The starting design is a 75-residue minibinder whose two helices lie across the β-strands of an acyloxyacyl hydrolase from Ruegeria.

Target sequence: MKALLTSVALLMAATSAQAQSVIFGAGYADFSNGNGNDQGVFSLEYQHRPFHEATRFSAGLGAALTVDTDGDTHVGAGLVGIYSFSDRWFAELSVMPGYFNASNGDNDLGGNFQIRSLLGLGYTLDSGNAISLAVTHKSNASTESFNPGVNALFLRYHLGF

Starting binder sequence: MAEDAADRLYRRFFKRFARRFLRFIKRIFRKRIEQYRRREDDDDDDDDDDFGYLFDEIFQLGAELMLEGIDDDDD

Predicted structure:
Amino acid sequence: MKALLTSVALLMAATSAQAQSVIFGAGYADFSNGNGNDQGVFSLEYQHRPFHEATRFSAGLGAALTVDTDGDTHVGAGLVGIYSFSDRWFAELSVMPGYFNASNGDNDLGGNFQIRSLLGLGYTLDSGNAISLAVTHKSNASTESFNPGVNALFLRYHLGF
Amino acid sequence: MAEDAADRLYRRFFKRFARRFLRFIKRIFRKRIEQYRRREDDDDDDDDDDFGYLFDEIFQLGAELMLEGIDDDDD
């Protein structure tokens, strides 16, 4: 056990040369198209090192996979903005156009192209990792007449490396 | 060094891409917000569907701040 913990610590130190992160999320998705099911949702997100860094703001690229308990998926990539309004607290915004695959017709959102918009609030831990709470919305950017959307609430853990 | 040149290209290219992309996103969200406001003025028939509108307003503000942050902050 001690050797494993030491190996994890050395690996984290070895990755500190590049400021990237992986984010694990779990939460609840609400489809408003009338299927009535409560659905769990899981996300895996990667945020690459920022291409722009300022005192209270950074901007970078990210990609995310979202899977719900019915098997619906969204894979997207786009922009992430981080606003650090205190030493620990940050707000997050991202927009990730991508591909949505409905597991069945009841979860159809009117098209495969869906833009995930995210608003989040996070807290930076002493380790440099973070936790956050985020709300997401997916829509087809009004490319179809039927656009019911999906909202999801996530609790997230940010692992920096 | 080659690493320094690659980093400058990375930063320059994606700042330019981000400006164009954020302007496009702002235009989409502005249209949705205007359509929502016009609907409320005319009929007043959708009093309880405020979450989508609130999310779009906050997201539009955040996108504007991100665009200004990229443009106004000197590196």

From the first helix, Phe14, Ala18, Phe21 and Ile25 cover a hydrophobic surface that includes the target's Phe51, Leu61, Leu79 and Val95. From the second, Phe55, Ile58 and Phe59 gather around the target's Leu119, while Met66 and Ile70 reach toward its Phe57 and Ala59. An acidic tail follows. All structures and binding outcomes described here are computer predictions, not measurements. Every mutation is in the binder, and each mutant is built on and compared with the best design so far.

## Mutant 1

Changing arginine 11 to methionine, glycine 62 to alanine, aspartate 73 to alanine and aspartate 75 to glutamine is predicted to weaken binding greatly. Arg11 and Asp73 originally rest against the target's Phe51 and His52, respectively. Gly62 lies near its Tyr83 and Leu93, where an added methyl group might crowd the interface. The mutant has no reliably modelled position on the target, so the cause remains open.

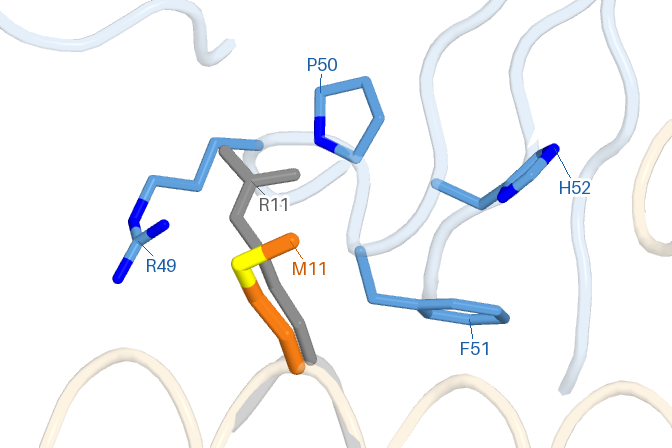
Arginine 11 to methionine, overlaid on the earlier pose near the target's Arg49, Phe51 and His52, with the old side chain gray, the new one orange and target residues blue. Dashes in these pictures mark polar contacts in a single prediction; a bond that most other predictions lack is treated as absent in the text.

## Mutant 2

Lysine 15 to alanine, isoleucine 58 to arginine, isoleucine 70 to valine and aspartate 73 to glutamate together bring a steep fall in predicted binding. No dependable complex emerges. Shortening Lys15 may sacrifice packing against the target's Phe51 and His52, and Arg58 would bring a charge to its nonpolar Leu119.

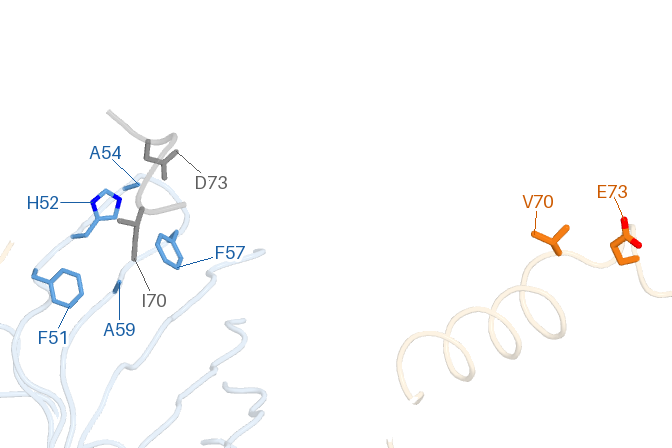
Isoleucine 70 to valine and aspartate 73 to glutamate, overlaid on the earlier pose beside the target's His52, Phe57 and Ala59.

## Mutant 3

Mutating alanine 18 to threonine and isoleucine 58 to asparagine is predicted to weaken binding severely. The original residues meet hydrophobic target side chains: Phe51 and Leu79 for Ala18, and Leu119 for Ile58. Polar groups are costly to bury in such places, which may explain why the binder finds no settled placement.

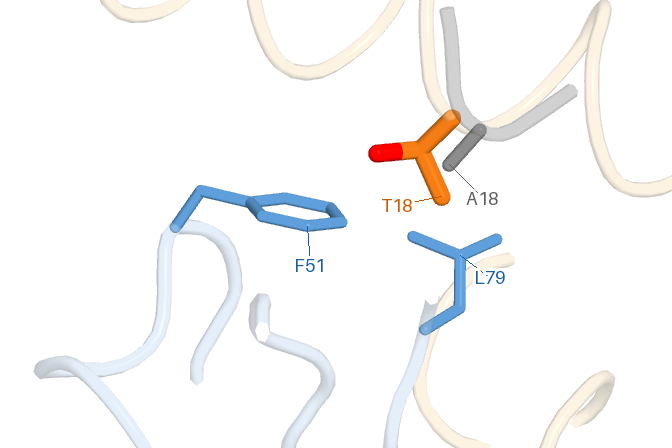
Alanine 18 to threonine, overlaid on the earlier pose beside the target's Phe51 and Leu79.

## Mutant 4

With phenylalanine 14 to methionine, phenylalanine 55 to valine, phenylalanine 59 to histidine and isoleucine 70 to tryptophan, predicted binding is much weaker. Phe55 and Phe59 normally span the target's strands from Leu93 to His137. A smaller valine and a more polar histidine would plausibly cover them poorly, but the docking is too uncertain to assign blame.

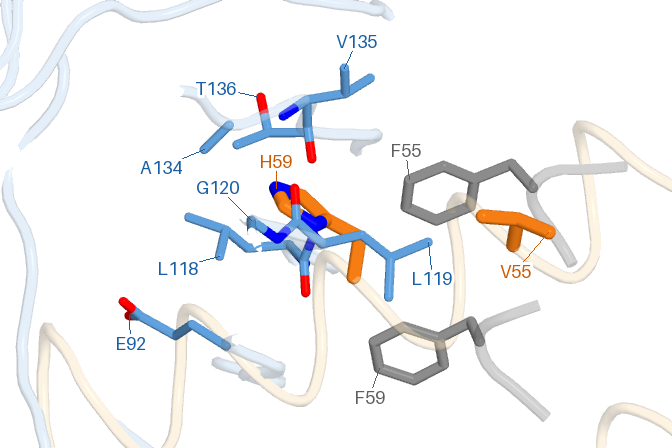
Phenylalanine 55 to valine and phenylalanine 59 to histidine, overlaid on the earlier pose near the target's Leu119 and Val135.

## Mutant 5

Glycine 52 to asparagine and aspartate 75 to asparagine leave predicted binding about the same. Asn52 adds a hydrogen bond to the target's Asn151, while position 75 still has no stable partner. The binder's Tyr10 loses its packing on the target's His48, and the starting design is retained.

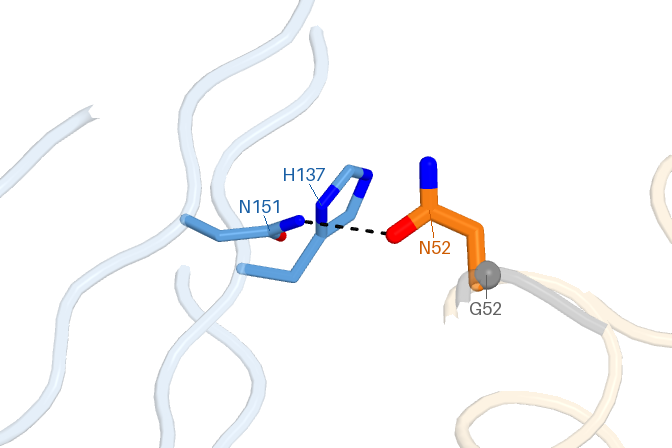
Glycine 52 to asparagine, with the target's His137 and Asn151.

## Mutant 6

Isoleucine 70 to leucine is predicted to make little difference to binding. The side chain leaves the target's Ala59 for its His52 and Phe57, apparently trading one packing arrangement for an equivalent one. This mutant is also set aside.

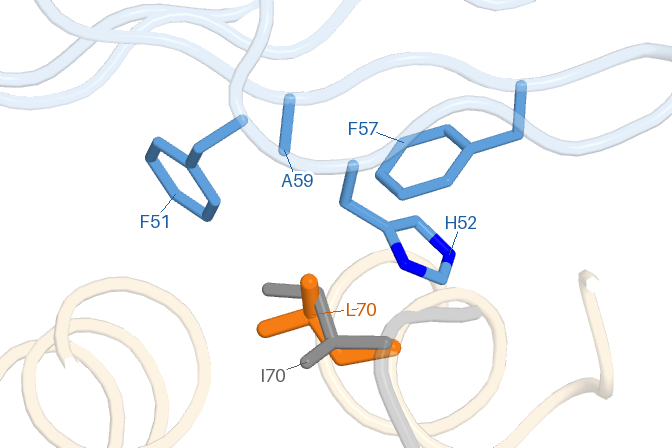
Isoleucine 70 to leucine, with the target's His52, Phe57 and Ala59.

## Mutant 7

Combining phenylalanine 14 to methionine, glycine 52 to asparagine, isoleucine 70 to leucine and aspartate 75 to asparagine is predicted to strengthen binding. Asn52 and Leu70 repeat their contacts from the previous two mutants, and Met14 keeps the phenylalanine's target partners, Phe51 and Leu61. Flexible methionine may fit there more easily, but it is not tested alone, and the gain could depend on the combination. All four mutations are carried forward.

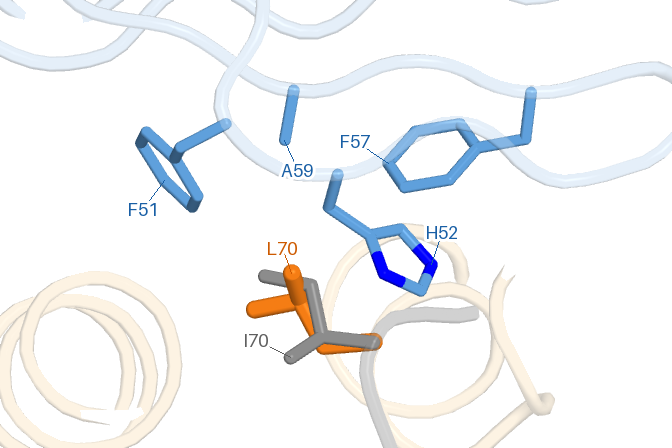
Isoleucine 70 to leucine in the combined mutant, near the target's Phe51, His52, Phe57 and Ala59.

## Mutant 8

Lysine 31 to leucine has no appreciable effect on predicted binding and is not kept. Contact with the target's Thr143 disappears, suggesting that it contributes little.

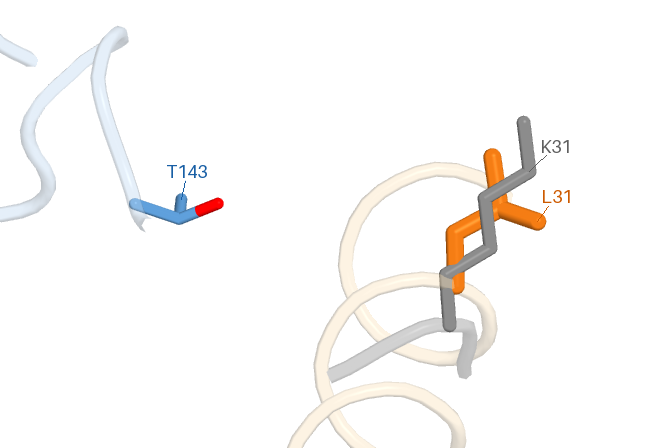
Lysine 31 to leucine, with the target's Thr143.

## Mutant 9

Predicted binding weakens with arginine 11 to tyrosine and methionine 14 to leucine. Both new residues still touch the target's Phe51, but Tyr11 lacks the arginine's hydrogen bond to that residue's backbone, and the shorter, branched Leu14 no longer reaches the target's Leu61. Either loss could explain the decline.

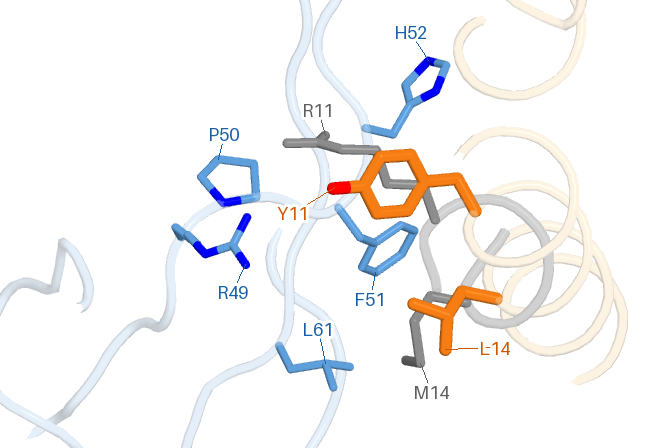
Arginine 11 to tyrosine and methionine 14 to leucine, with the target's Phe51 and Leu61.

## Mutant 10

Isoleucine 28 to valine, lysine 31 to histidine, arginine 32 to lysine and phenylalanine 59 to isoleucine leave predicted binding essentially level. Val28 draws back from the target's Ala141, and Lys32 preserves a hydrogen bond to its Ser139. Ile59 covers less surface but retains the target's Leu93, Ser117 and Leu119, so an aromatic ring seems dispensable there. A new hydrogen bond from Gln35 to the target's Ser142 may offset the lost packing. None of the mutations is adopted.

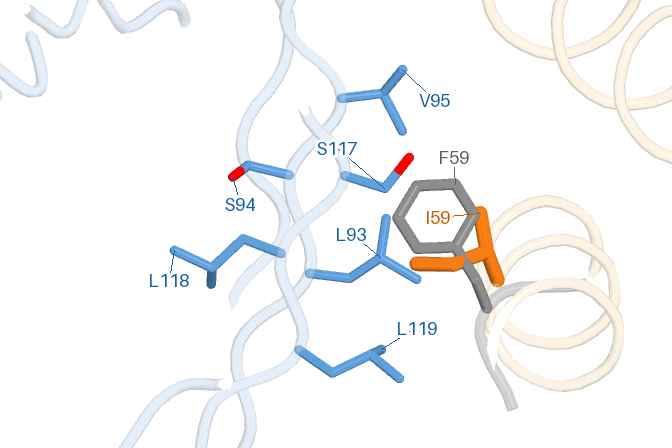
Phenylalanine 59 to isoleucine, with the target's Leu93, Val95, Ser117 and Leu119.

## Mutant 11

Shortening glutamine 35 to asparagine is predicted to be neutral for binding. The glutamine only grazes the target's Thr143, Glu144 and Ser145, so little is given up when the asparagine falls short of them. Gln35 stays.

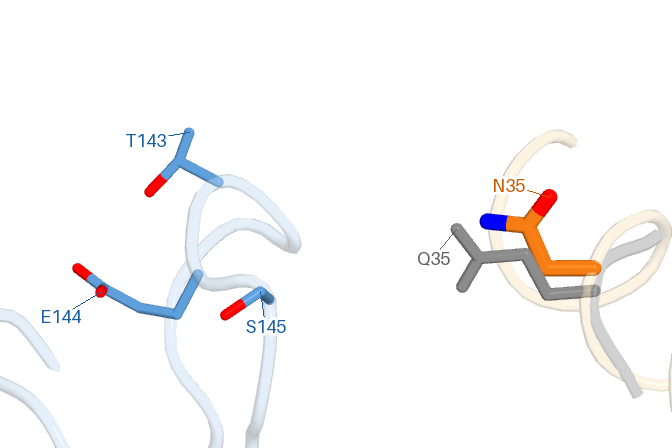
Glutamine 35 to asparagine, with the target's Thr143, Glu144 and Ser145.

## Mutant 12

Methionine 66 to phenylalanine is predicted to strengthen binding. The ring keeps the methionine's contacts with the target's Phe57, Gly81 and Leu93 and extends to its Ala59, Leu79 and Val80. The small target residues Ala59 and Gly81 probably leave a hollow that a broad, flat side chain fills better. Here the gain belongs to a single mutation, which joins the best design so far.

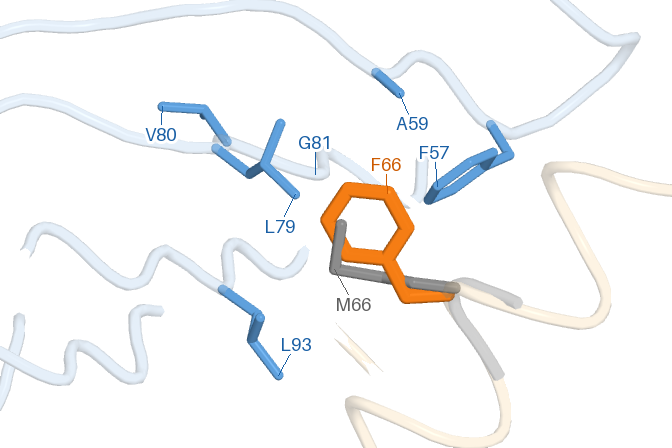
Methionine 66 to phenylalanine, with the target's Phe57, Ala59, Leu79, Val80, Gly81 and Leu93.

## Mutant 13

Aspartate 48 to arginine, paired with aspartate 73 to proline, also strengthens predicted binding. Asp48 sits near the target's like-charged Asp30; arginine removes that repulsion, lies against the target's Ser32 and hydrogen-bonds to its backbone. Pro73 makes only glancing contact but may stiffen the tail, where Asn75 now forms a backbone hydrogen bond with the target's Glu53. Both mutations are kept, though their contributions cannot be separated.

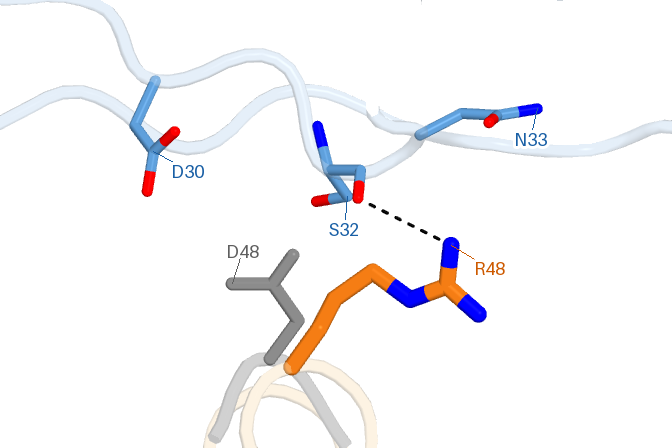
Aspartate 48 to arginine, with the target's Asp30, Ser32 and Asn33.

## Mutant 14

Arginine 32 to leucine and aspartate 56 to histidine are together predicted to strengthen binding. Leu32 gives up the hydrogen bond to the target's Ser139, while His56 packs against its His137, which the aspartate does not engage. Elsewhere, Phe29 meets the target's Ser117 and Arg48 bonds to the backbone of its Phe31. These additions seem to outweigh the loss, and the pair is carried forward.

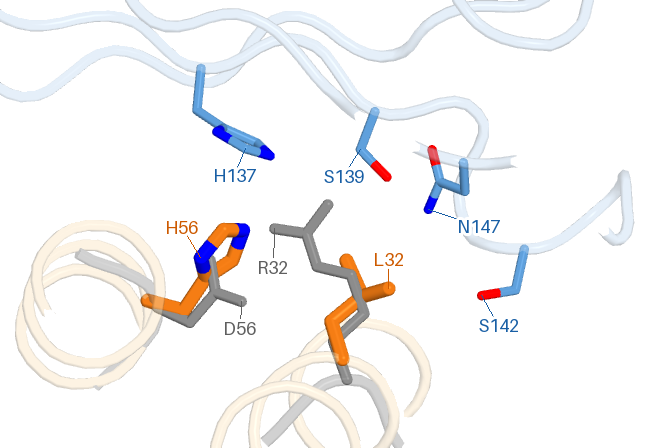
Arginine 32 to leucine and aspartate 56 to histidine, with the target's His137, Ser139, Ser142 and Asn147.

## Mutant 15

Phenylalanine 29 to histidine with arginine 39 to lysine is predicted to weaken binding. His29 replaces packing on the target's Ser117 with a hydrogen bond, which may not repay the cost of burying a polar ring. Lys39 loses only a faint contact with the target's Asn147.

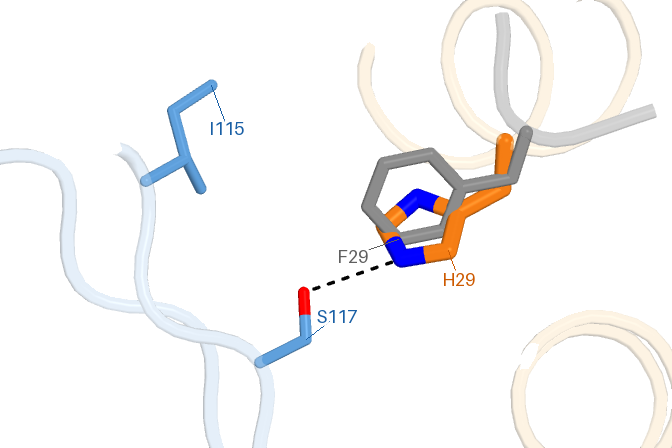
Phenylalanine 29 to histidine, with the target's Ile115 and Ser117.

## Mutant 16

When phenylalanine 29 to histidine accompanies leucine 61 to arginine, predicted binding again weakens. His29 makes the same hydrogen bond, and neither residue at binder position 61 engages the target. The shared histidine is therefore the likelier cause in both mutants, and Phe29 remains.

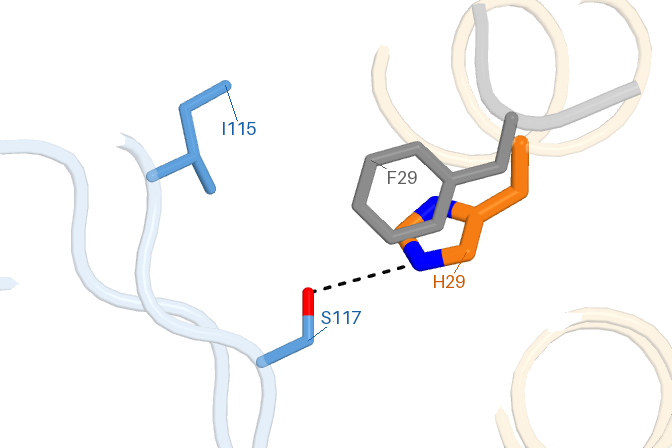
Phenylalanine 29 to histidine in this pairing, beside the target's Ile115 and Ser117.

## Mutant 17

Aspartate 72 to glutamate leaves predicted binding practically unchanged. The longer side chain rests on the target's Ala54, but this loop contact appears to add little and the mutation is dropped.

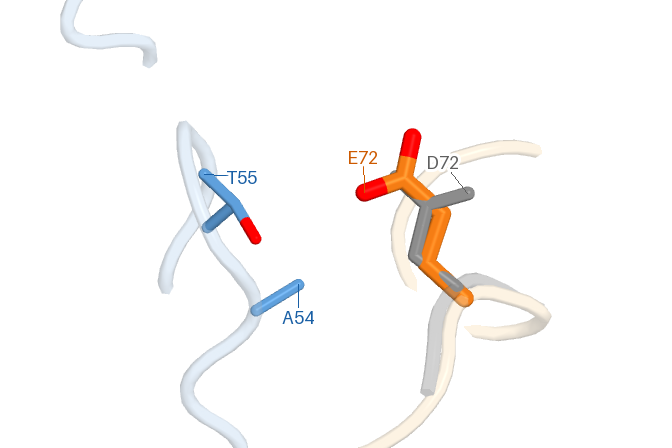
Aspartate 72 to glutamate, with the target's Ala54 and Thr55.

## Mutant 18

Alanine 18 to methionine and aspartate 72 to serine are predicted to weaken binding sharply. Both positions keep their partners, so the contacts offer little explanation. Met18 may be too bulky for the space beside the target's Phe51 and Leu79. That would fit the decline with threonine in mutant 3, although neither substitution is tested alone.

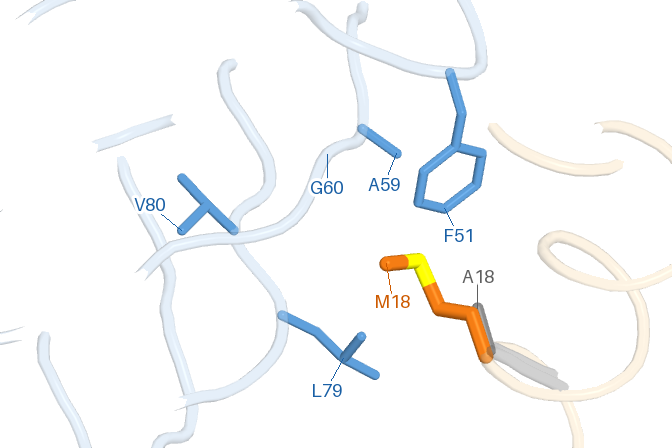
Alanine 18 to methionine, with the target's Phe51, Ala59 and Leu79.

## The final design and the target's preferences

The best design overall is mutant 14, which accumulates the mutations of mutants 7, 12, 13 and 14. It has a confidently modelled interface and is predicted to bind far more strongly than the starting design.

Final binder sequence: MAEDAADRLYRRFMKRFARRFLRFIKRIFRKLIEQYRRREDDDDDDDRDDFNYLFHEIFQLGAELFLEGLDDPDN

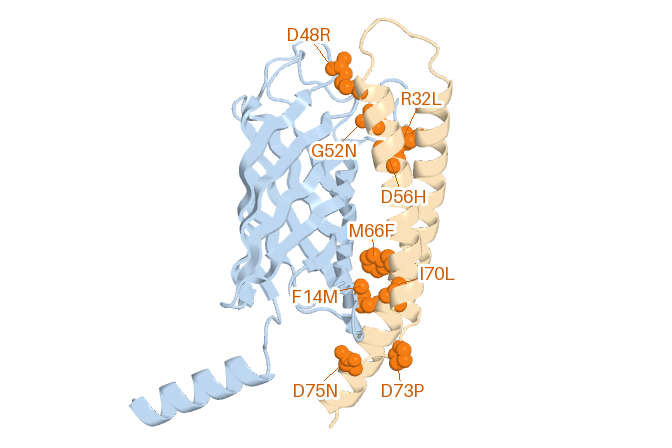
The final complex, with the target pale blue, the binder pale orange and side chains that differ from the start as orange spheres.

The predictions favor close hydrophobic coverage of the target's strands. On the binder's first helix, this means methionine at 14 reaching the target's Leu61, a small residue at 18, nonpolar Phe21 and Ile25 over the target's Val95, and phenylalanine at 29. On the second, positions 55, 58 and 59 appear to need nonpolar side chains around the target's Leu119. The clearest single preference is for phenylalanine at 66, over the target's Ala59 and Gly81.

At the margins, the favored combinations place Arg48 near the target's Asp30, Asn52 by its Asn151, His56 against its His137 and Pro73 in the tail, while binder positions 31, 35 and 72 tolerate the single changes tried. The predictions argue against bulk at 18, polar groups at 29 or 58, and negative charge facing the target's Asp30, although each of these inferences rests on mutants with several changes.